Mutating a nanobody against a bacterial DUF503 family protein

The target is a bacterial DUF503 family protein: MVFSLGRIALYLREKPPSLKEKRRVVKSLKDRIRARFNVSISEVDNQDLRHRATLGIALVCSDRKQAQTISDRIVEFIREAKKVEIIEHDFIIENY

The starting binder is a nanobody, numbered sequentially along its chain: QVQLVESGGGVVQPGRSLRLSCAASGSISNITDVGWYRQAPGKQRELVASIFLNSGFINYADSVKGRFTISRDNSKNTMYLQMNSLKPEDTAVYYCYAFKASSGGGRSGRSTGYWGQGTQVTVSS

A model of the two together, with the target as the first chain:
């Protein structure tokens, strides 16, 4: 069994006028990721900042190459979103 | 520290080609992914193309598929964007980027991003 645990730090390119609008942008992104990938995803840091969000992502696979490919595709998918920019991504991929 | 310098931008007519270069220098070990963004006047920055070095995955934005090709020359620490069949809609400042892992432990590490200052591409008759 292989797992991937990811932490992705985001900048919101157009600072939302309120935390409510920020949360709407983040929720939309999370929903789109869950619709395309079989993952668990949550905002795990910077909840009180309008211009920042940190996503935590978890998935399991049968092999390491698949886990790496899915993780890279998630990063790419987020990069295609026009409202956010990735500042940092950190993935742990391990066998059990 | 990674320094990225773009070159190859300019003014060209529609239908013509340009090749952008992104030269990397400094501490360039452990690069995880590289690519290009562009930003047109009055628009948000958008992803153009990317390469993930660990998986070999290459992606292109739908608007450039079949016209643009991203490539690397590891011997020169340089990434390229070949842009064919240029359109006025391709007019933008093009930025290269690279993400670099901070340490080479036995697992994927934290990768942080570095960006160049950009090169202007203008497609007009």
């Amino acid at each position: 069994m292989v797992f991937s645990l990811g932490r992705i730090a985001l900048y919101l390119r157009e600072k939302p006028p309120s935390l409510k609008e920020k949360r709407r942008v983040v929720k939309s992104l999370k929903d789109r990721i869950r619709a395309r990938f079989n993952v668990s995803i949550s905002e795990v840091d910077n909840q009180d900042l309008r211009h920042r969000a940190t996503l935590g992502i978890a998935l399991v696979c049968s092999d390491r190459k698949q886990a790496q490919t899915i993780s890279d595709r998630i990063v790419e998918f987020i990069r295609e979103a026009k409202k956010v920019e990735i500042i940092e991504h950190d993935f742990i991929i391990e066998n059990y | 520290q990674v320094q990225l310098v773009e070159s190859g931008g300019g003014v060209v007519q529609p239908g013509r080609s340009l090749r952008l270069s992104c030269a990397a220098s400094g501490s360039i070990s452990n690069i995880t992914d590289v690519g290009w963004y562009r930003q047109a006047p009055g628009k948000q920055r958008e992803l153009v193309a990317s390469i993930f070095l660990n998986s070999g995955f290459i992606n292109y934005a739908d608007s450039v598929k079949g016209r643009f090709t991203i490539s690397r020359d590891n011997s020169k620490n340089t990434m390229y964007l070949q842009m064919n069949s240029l359109k006025p809609e391709d007019t933008a400042v093009y930025y290269c980027y690279a993400f670099k892992a901070s340490s080479g432990g036995g697992r994927s590490g934290r990768s942080t991003g570095y960006w160049g200052q950009g090169t202007q591409v203008t497609v007009s008759s």

Every structure and binding outcome described here comes from computational prediction, not from measurement.

What does F57D/R110N do to the starting nanobody, our first template? It comes out behind in the prediction. In the template, binder F57 rests against R73 and E76 of a target helix, while binder R110 lies on target E88 and D90, close to the like charge of target R7. The variant cannot be placed reliably, so its contacts are unknown. An aspartate near target E76 may be repelled, but either mutation could be responsible.

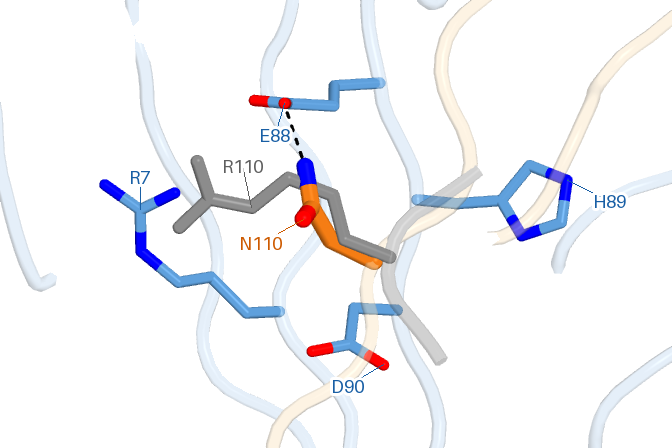
R110N beside target R7, E88, H89 and D90, with the old side chain in gray, the new one in orange and target residues in blue. Dashes in these pictures mark polar contacts in a single prediction; the text counts only contacts that most of the models share.

How does S55D fare on its own? The modelled interaction gets weaker, and the template stays. Binder S55 forms a hydrogen bond with target D72. No trustworthy arrangement emerges for the variant, but the likely problem is that aspartate replaces a hydrogen-bond donor with a negative charge facing another negative charge.

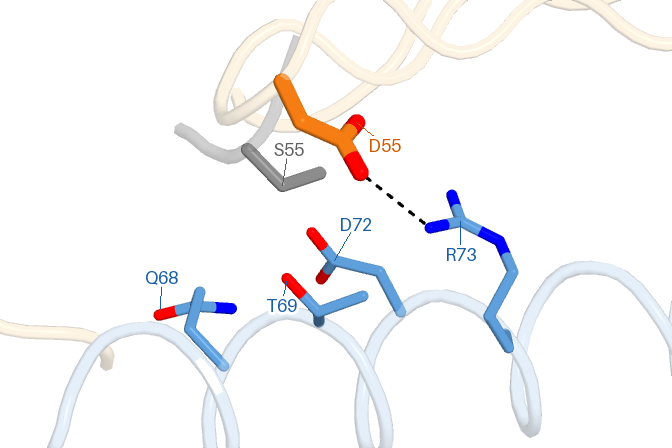
S55D with target Q68, T69, D72 and R73.

What happens with G109R, in the binder's CDR3 loop? The result is a predicted gain, and G109R joins the template. The glycine only grazes target H89, D90 and F91. The arginine makes a backbone hydrogen bond to target D90 and pairs backbone to backbone with target F91, while binder S108 gains a hydrogen bond to D90. A positive charge suits this acidic strand, though the contacts suggest that the benefit lies in how the loop's backbone settles against it.

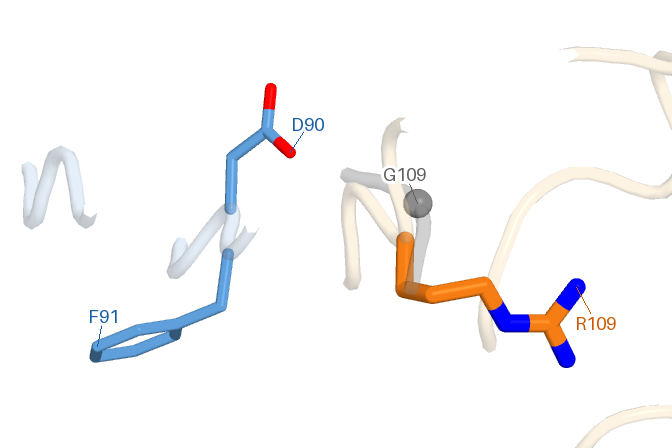
G109R with target D90 and F91.

What follows from R110M/S111G, just along the loop? The modelled interface deteriorates sharply. In the template, binder R110 has a salt bridge with target E88 and a backbone hydrogen bond to target D90, and binder S111 pairs with the backbone of target H89. The variant's position is uncertain. Methionine cannot keep the salt bridge, and glycine may loosen the paired backbone, but the trial does not separate these effects.

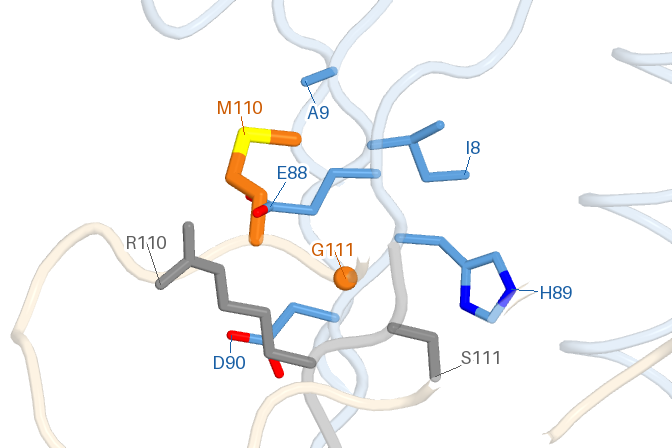
R110M/S111G overlaid on the template's pose, near target E88, H89 and D90.

How does the complex respond to F99I/R107K? This pair is predicted to destabilize it greatly. Binder F99 sits against target R79, I86, I87 and H89, and binder R107 forms a salt bridge with target E94. With no dependable model of the variant, we can only infer that isoleucine covers less of this patch than the flat ring does, or that lysine reaches its partner less well.

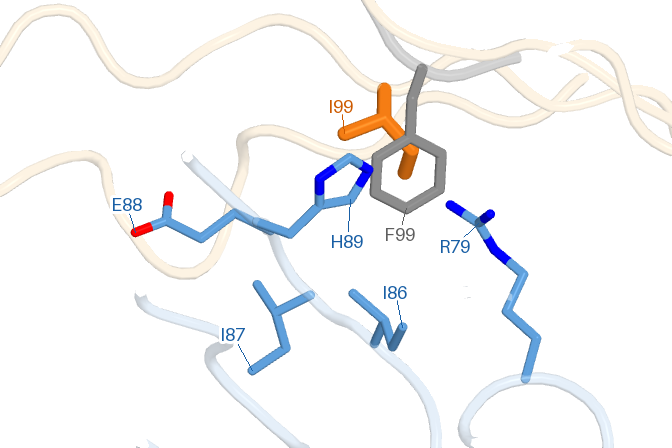
F99I among target R79, I86, I87, E88 and H89.

What is the effect of T32K, in CDR1? It brings a predicted loss. Binder T32 hardly meets target H89, whereas the lysine lies against it, hydrogen-bonds to its backbone and forms a salt bridge with target D90. Binder S111 also gains a hydrogen bond to the H89 backbone. However, binder R107 loses its salt bridge to target E94, binder S108 its hydrogen bond to target D90, and binder R109 its backbone pairing with target F91. The new contacts appear to come at the expense of more useful ones in CDR3.

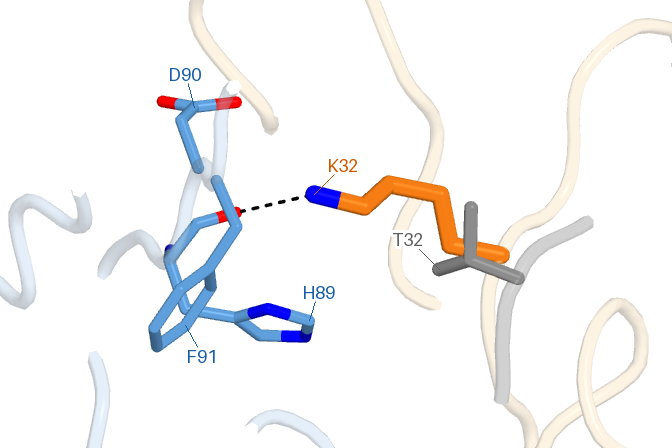
T32K with target H89, D90 and F91.

Where does F99I/T112I stand against the template? It comes out far behind in the prediction. Binder F99 again gives up the ring that lies between target R79 and H89, and binder T112, which touches target E88, loses its hydroxyl. The new contacts cannot be established. Both trials containing F99I cast suspicion on that mutation, although neither tests it alone.

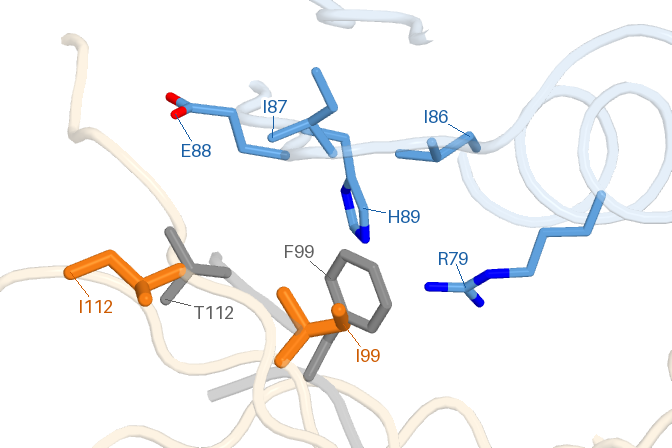
F99I/T112I with target R79, I86, I87, E88 and H89.

What about S50N/F57Y, in CDR2? The modelled interaction gets much weaker. Binder S50 hydrogen-bonds to target E76, and binder F57 leans on target D72, R73 and E76. Both replacements are larger, so crowding against the helix is plausible, but the variant's placement is too doubtful to confirm it.

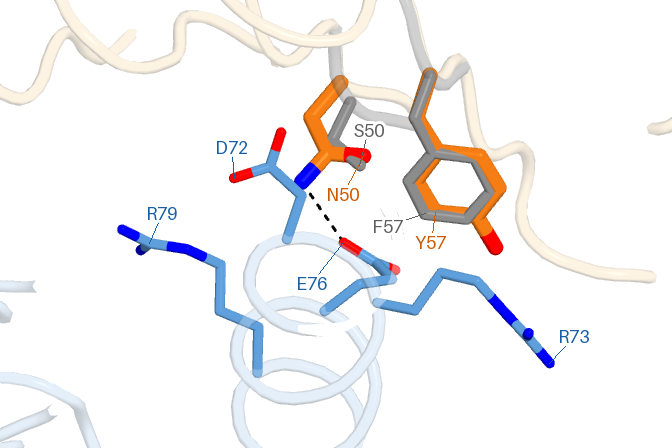
S50N/F57Y with target D72, R73, E76 and R79.

What does Y97E/R109K change? It produces a large predicted loss. Binder Y97 both lies against target R79 and hydrogen-bonds to it, while binder R109 holds target D90 and F91 through backbone hydrogen bonds. Glutamate could in principle pair with arginine, but it lacks tyrosine's reach and broad ring. That explanation is tentative, because the variant has no well-defined pose and the lysine may also contribute.

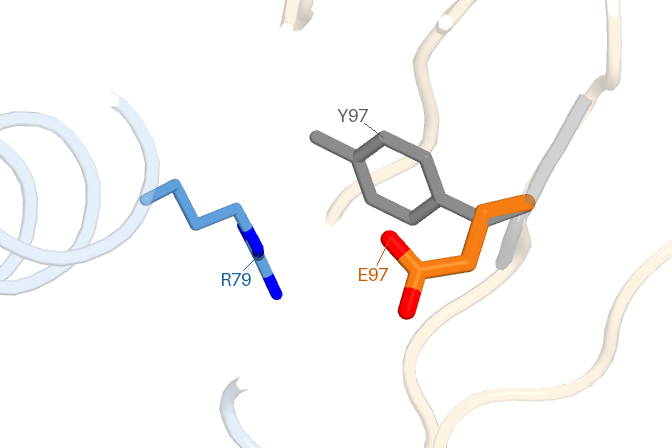
Y97E overlaid on the template's pose, beside target R79.

Does N54R make a difference? The prediction is essentially level, and the template is kept. Asparagine and arginine at binder position 54 both rest on target Q68. Elsewhere, binder R109 loses its backbone pairing with target F91, and binder R110 its backbone hydrogen bond to target D90. The contacts do not explain why these losses leave the outcome unchanged.

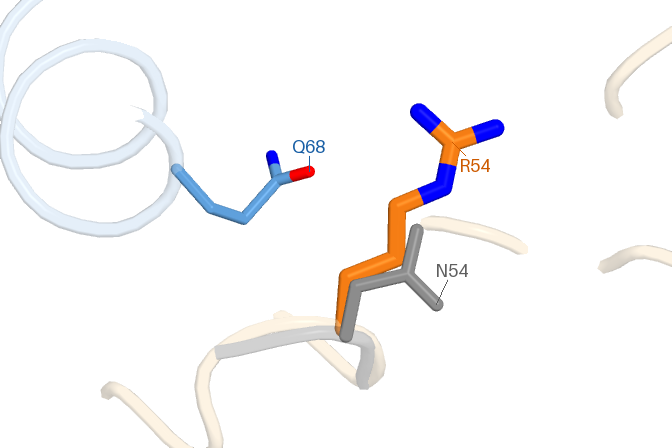
N54R beside target Q68.

How does F52N/R109N compare? It comes out far ahead in the prediction and becomes the template. Binder F52 lies on target D72, V75 and E76. The asparagine gives up V75 but stays against the acidic residues and adds a hydrogen bond to E76. Binder N109 keeps the backbone hydrogen bond to target D90, without the pairing to target F91. A small polar group may suit the acidic helix better than a phenyl ring, though the credit belongs to the mutations jointly.

The surroundings shift too. Binder Y37 now touches target R79, and binder S55 touches target T69. On the other hand, binder D33 comes near the like charge of target E76, binder N59 loses its hydrogen bond to E76, and binder S111 fits less closely against target H89.

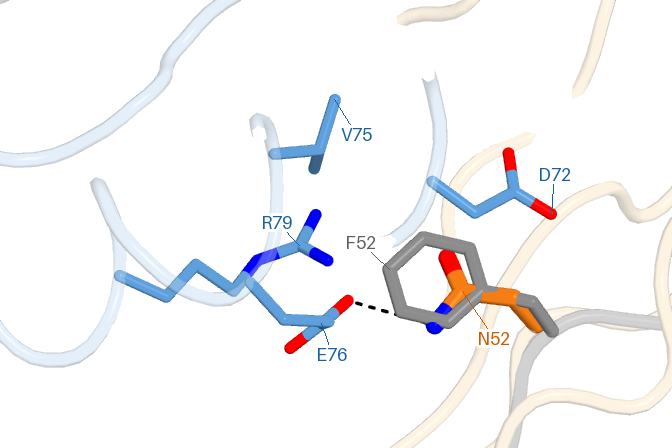
F52N with target D72, V75, E76 and R79.

What does T32A/R107Y do to this template? The modelled interface deteriorates markedly. Binder T32 only brushes target H89, whereas binder R107 lies along target I92 and E94 and forms a salt bridge with the latter. Tyrosine cannot supply that charge, which is a plausible cause. Still, the variant cannot be positioned with confidence, and an effect of alanine on CDR1 remains possible.

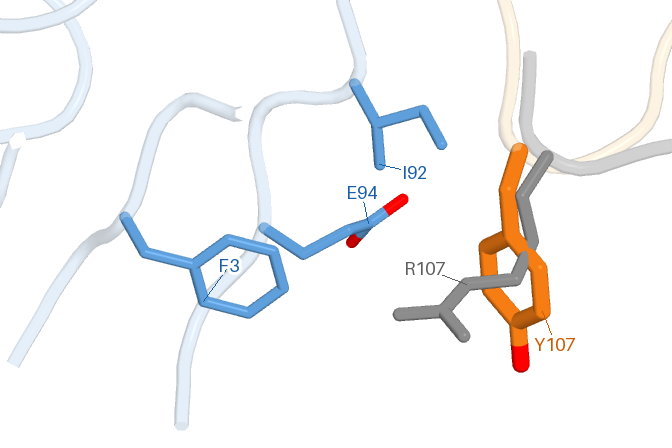
R107Y with target F3, I92 and E94.

What comes of F57L/N109Q? The modelled interaction gets stronger, and both mutations are carried forward. Binder F57 contacts target R73 and E76, while the leucine contacts target D72 and R73. Binder Q109 trades the backbone hydrogen bond to target D90 for backbone pairing with target F91. Binder F99 now reaches target E88, binder T112 no longer packs against it, and binder R110 loses its backbone hydrogen bond to D90. A better fit of leucine on the helix, the restored strand pairing, or both could account for the gain.

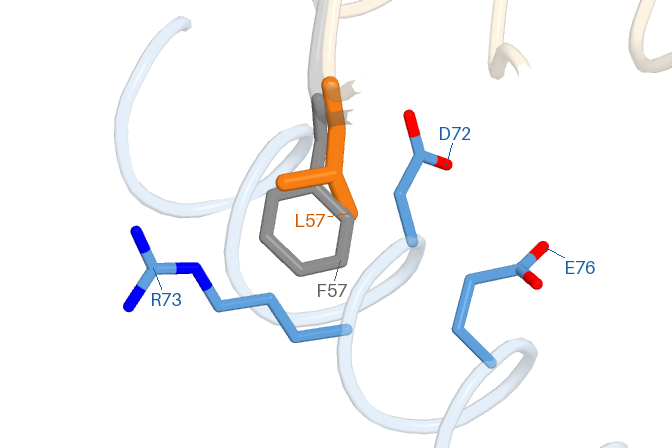
F57L with target D72, R73 and E76.

How does D33V/N52F turn out? It is predicted to destabilize the complex severely. Binder D33 sits near the like charge of target E76, but it also forms a salt bridge with target R79 and a hydrogen bond with target H89. Valine would remove those bonds along with the repulsion, and phenylalanine cannot keep binder N52's hydrogen bond to E76. The lost polar contacts probably outweigh any relief, although there is no reliable structure to check.

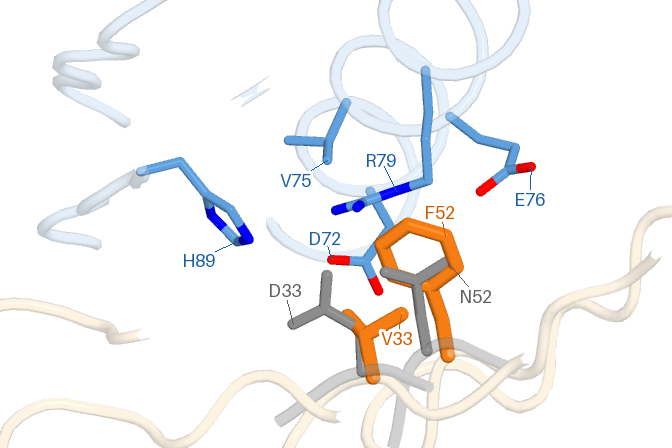
D33V/N52F with target D72, V75, E76, R79 and H89.

What is the result of S55D/S111L? The predicted loss is large. Binder S55 now nestles against target Q68, T69 and D72, hydrogen-bonding to D72, and binder S111 pairs with the backbone of target H89. The variant's contacts are unresolved. S55D is unfavorable alone on the starting design, so charge repulsion is again likely, and leucine may add crowding beside the strand.

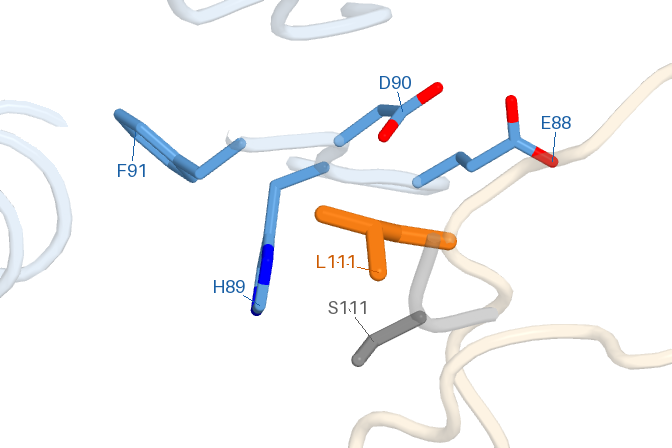
S111L overlaid on the template's pose, near target E88, H89, D90 and F91.

How does N52S/G113E fare? It falls far behind in the prediction. Binder N52 hydrogen-bonds to target E76, and binder G113 pairs with the backbone of target I87. Serine may be too short to do the asparagine's job, while glutamate adds bulk and negative charge beside an acidic strand. Both are inferences, since the variant finds no convincing position.

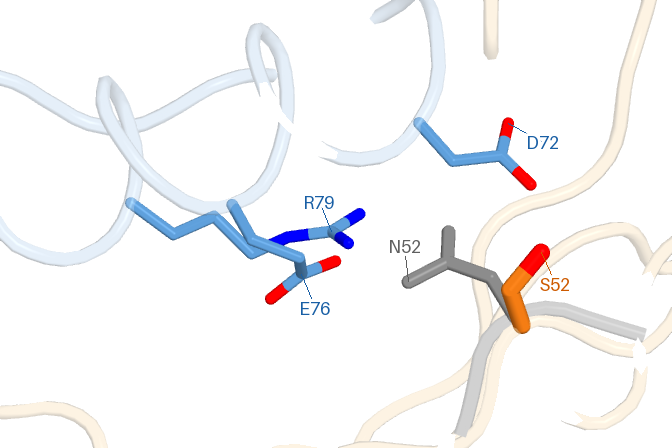
N52S overlaid on the template's pose, near target D72, E76 and R79.

What does T32H do alone? The modelled interaction gets far weaker. Binder T32 has only a glancing contact with target H89, and the variant cannot be placed securely, so the contacts do not explain the size of the loss. Every trial that replaces this threonine comes out behind, which may mean that it helps shape CDR1 or the neighboring CDR3.

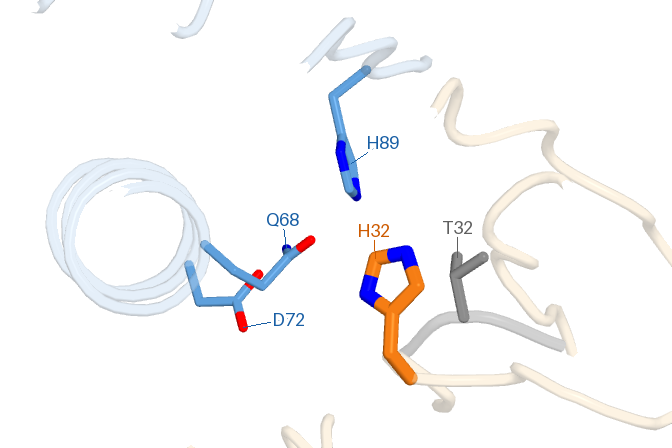
T32H with target Q68, D72 and H89.

The best design overall carries F52N/F57L/G109Q and comes out far ahead of the start in the prediction, with a confidently modelled interface: QVQLVESGGGVVQPGRSLRLSCAASGSISNITDVGWYRQAPGKQRELVASINLNSGLINYADSVKGRFTISRDNSKNTMYLQMNSLKPEDTAVYYCYAFKASSGGGRSQRSTGYWGQGTQVTVSS

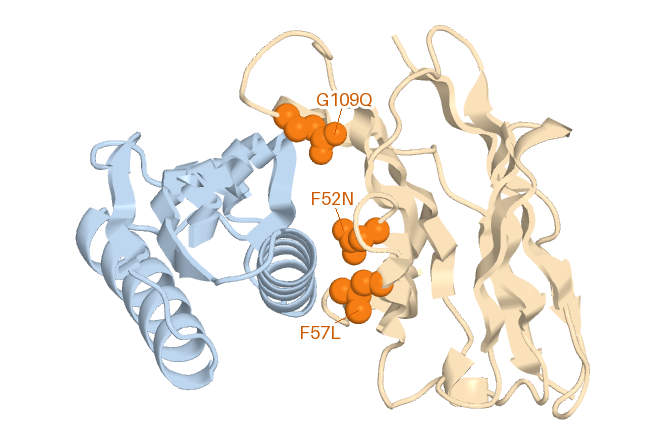
The whole final complex, with the target in pale blue, the binder in pale orange and the side chains of F52N/F57L/G109Q as orange spheres.

Against this target, the predictions favor a binder that engages both the helix and the adjoining strand. Facing target D72, E76 and E80 on the helix, they favor small, neutral hydrogen-bonding side chains, namely binder S50, N52, S55 and N59, with leucine at binder position 57. Around target R79, they favor keeping the negative charge of binder D33 and the aromatic rings of binder Y97 and F99.

Along the strand, the favored design pairs the backbones of binder Q109, S111 and G113 with target F91, H89 and I87. Position 109 appears not to need a charge, since arginine, asparagine and glutamine each feature in a predicted gain. Binder R45, R107 and R110 supply positive partners for target E85, E94 and E88, respectively.

The clearest things to avoid in the predictions are aspartate at binder position 55 and lysine or histidine in place of binder T32, each tested alone. With less certainty, the paired mutations argue against adding negative charge near the target's acidic residues, removing the rings around target R79, or disturbing binder R107, R110, S111 and G113 along the strand.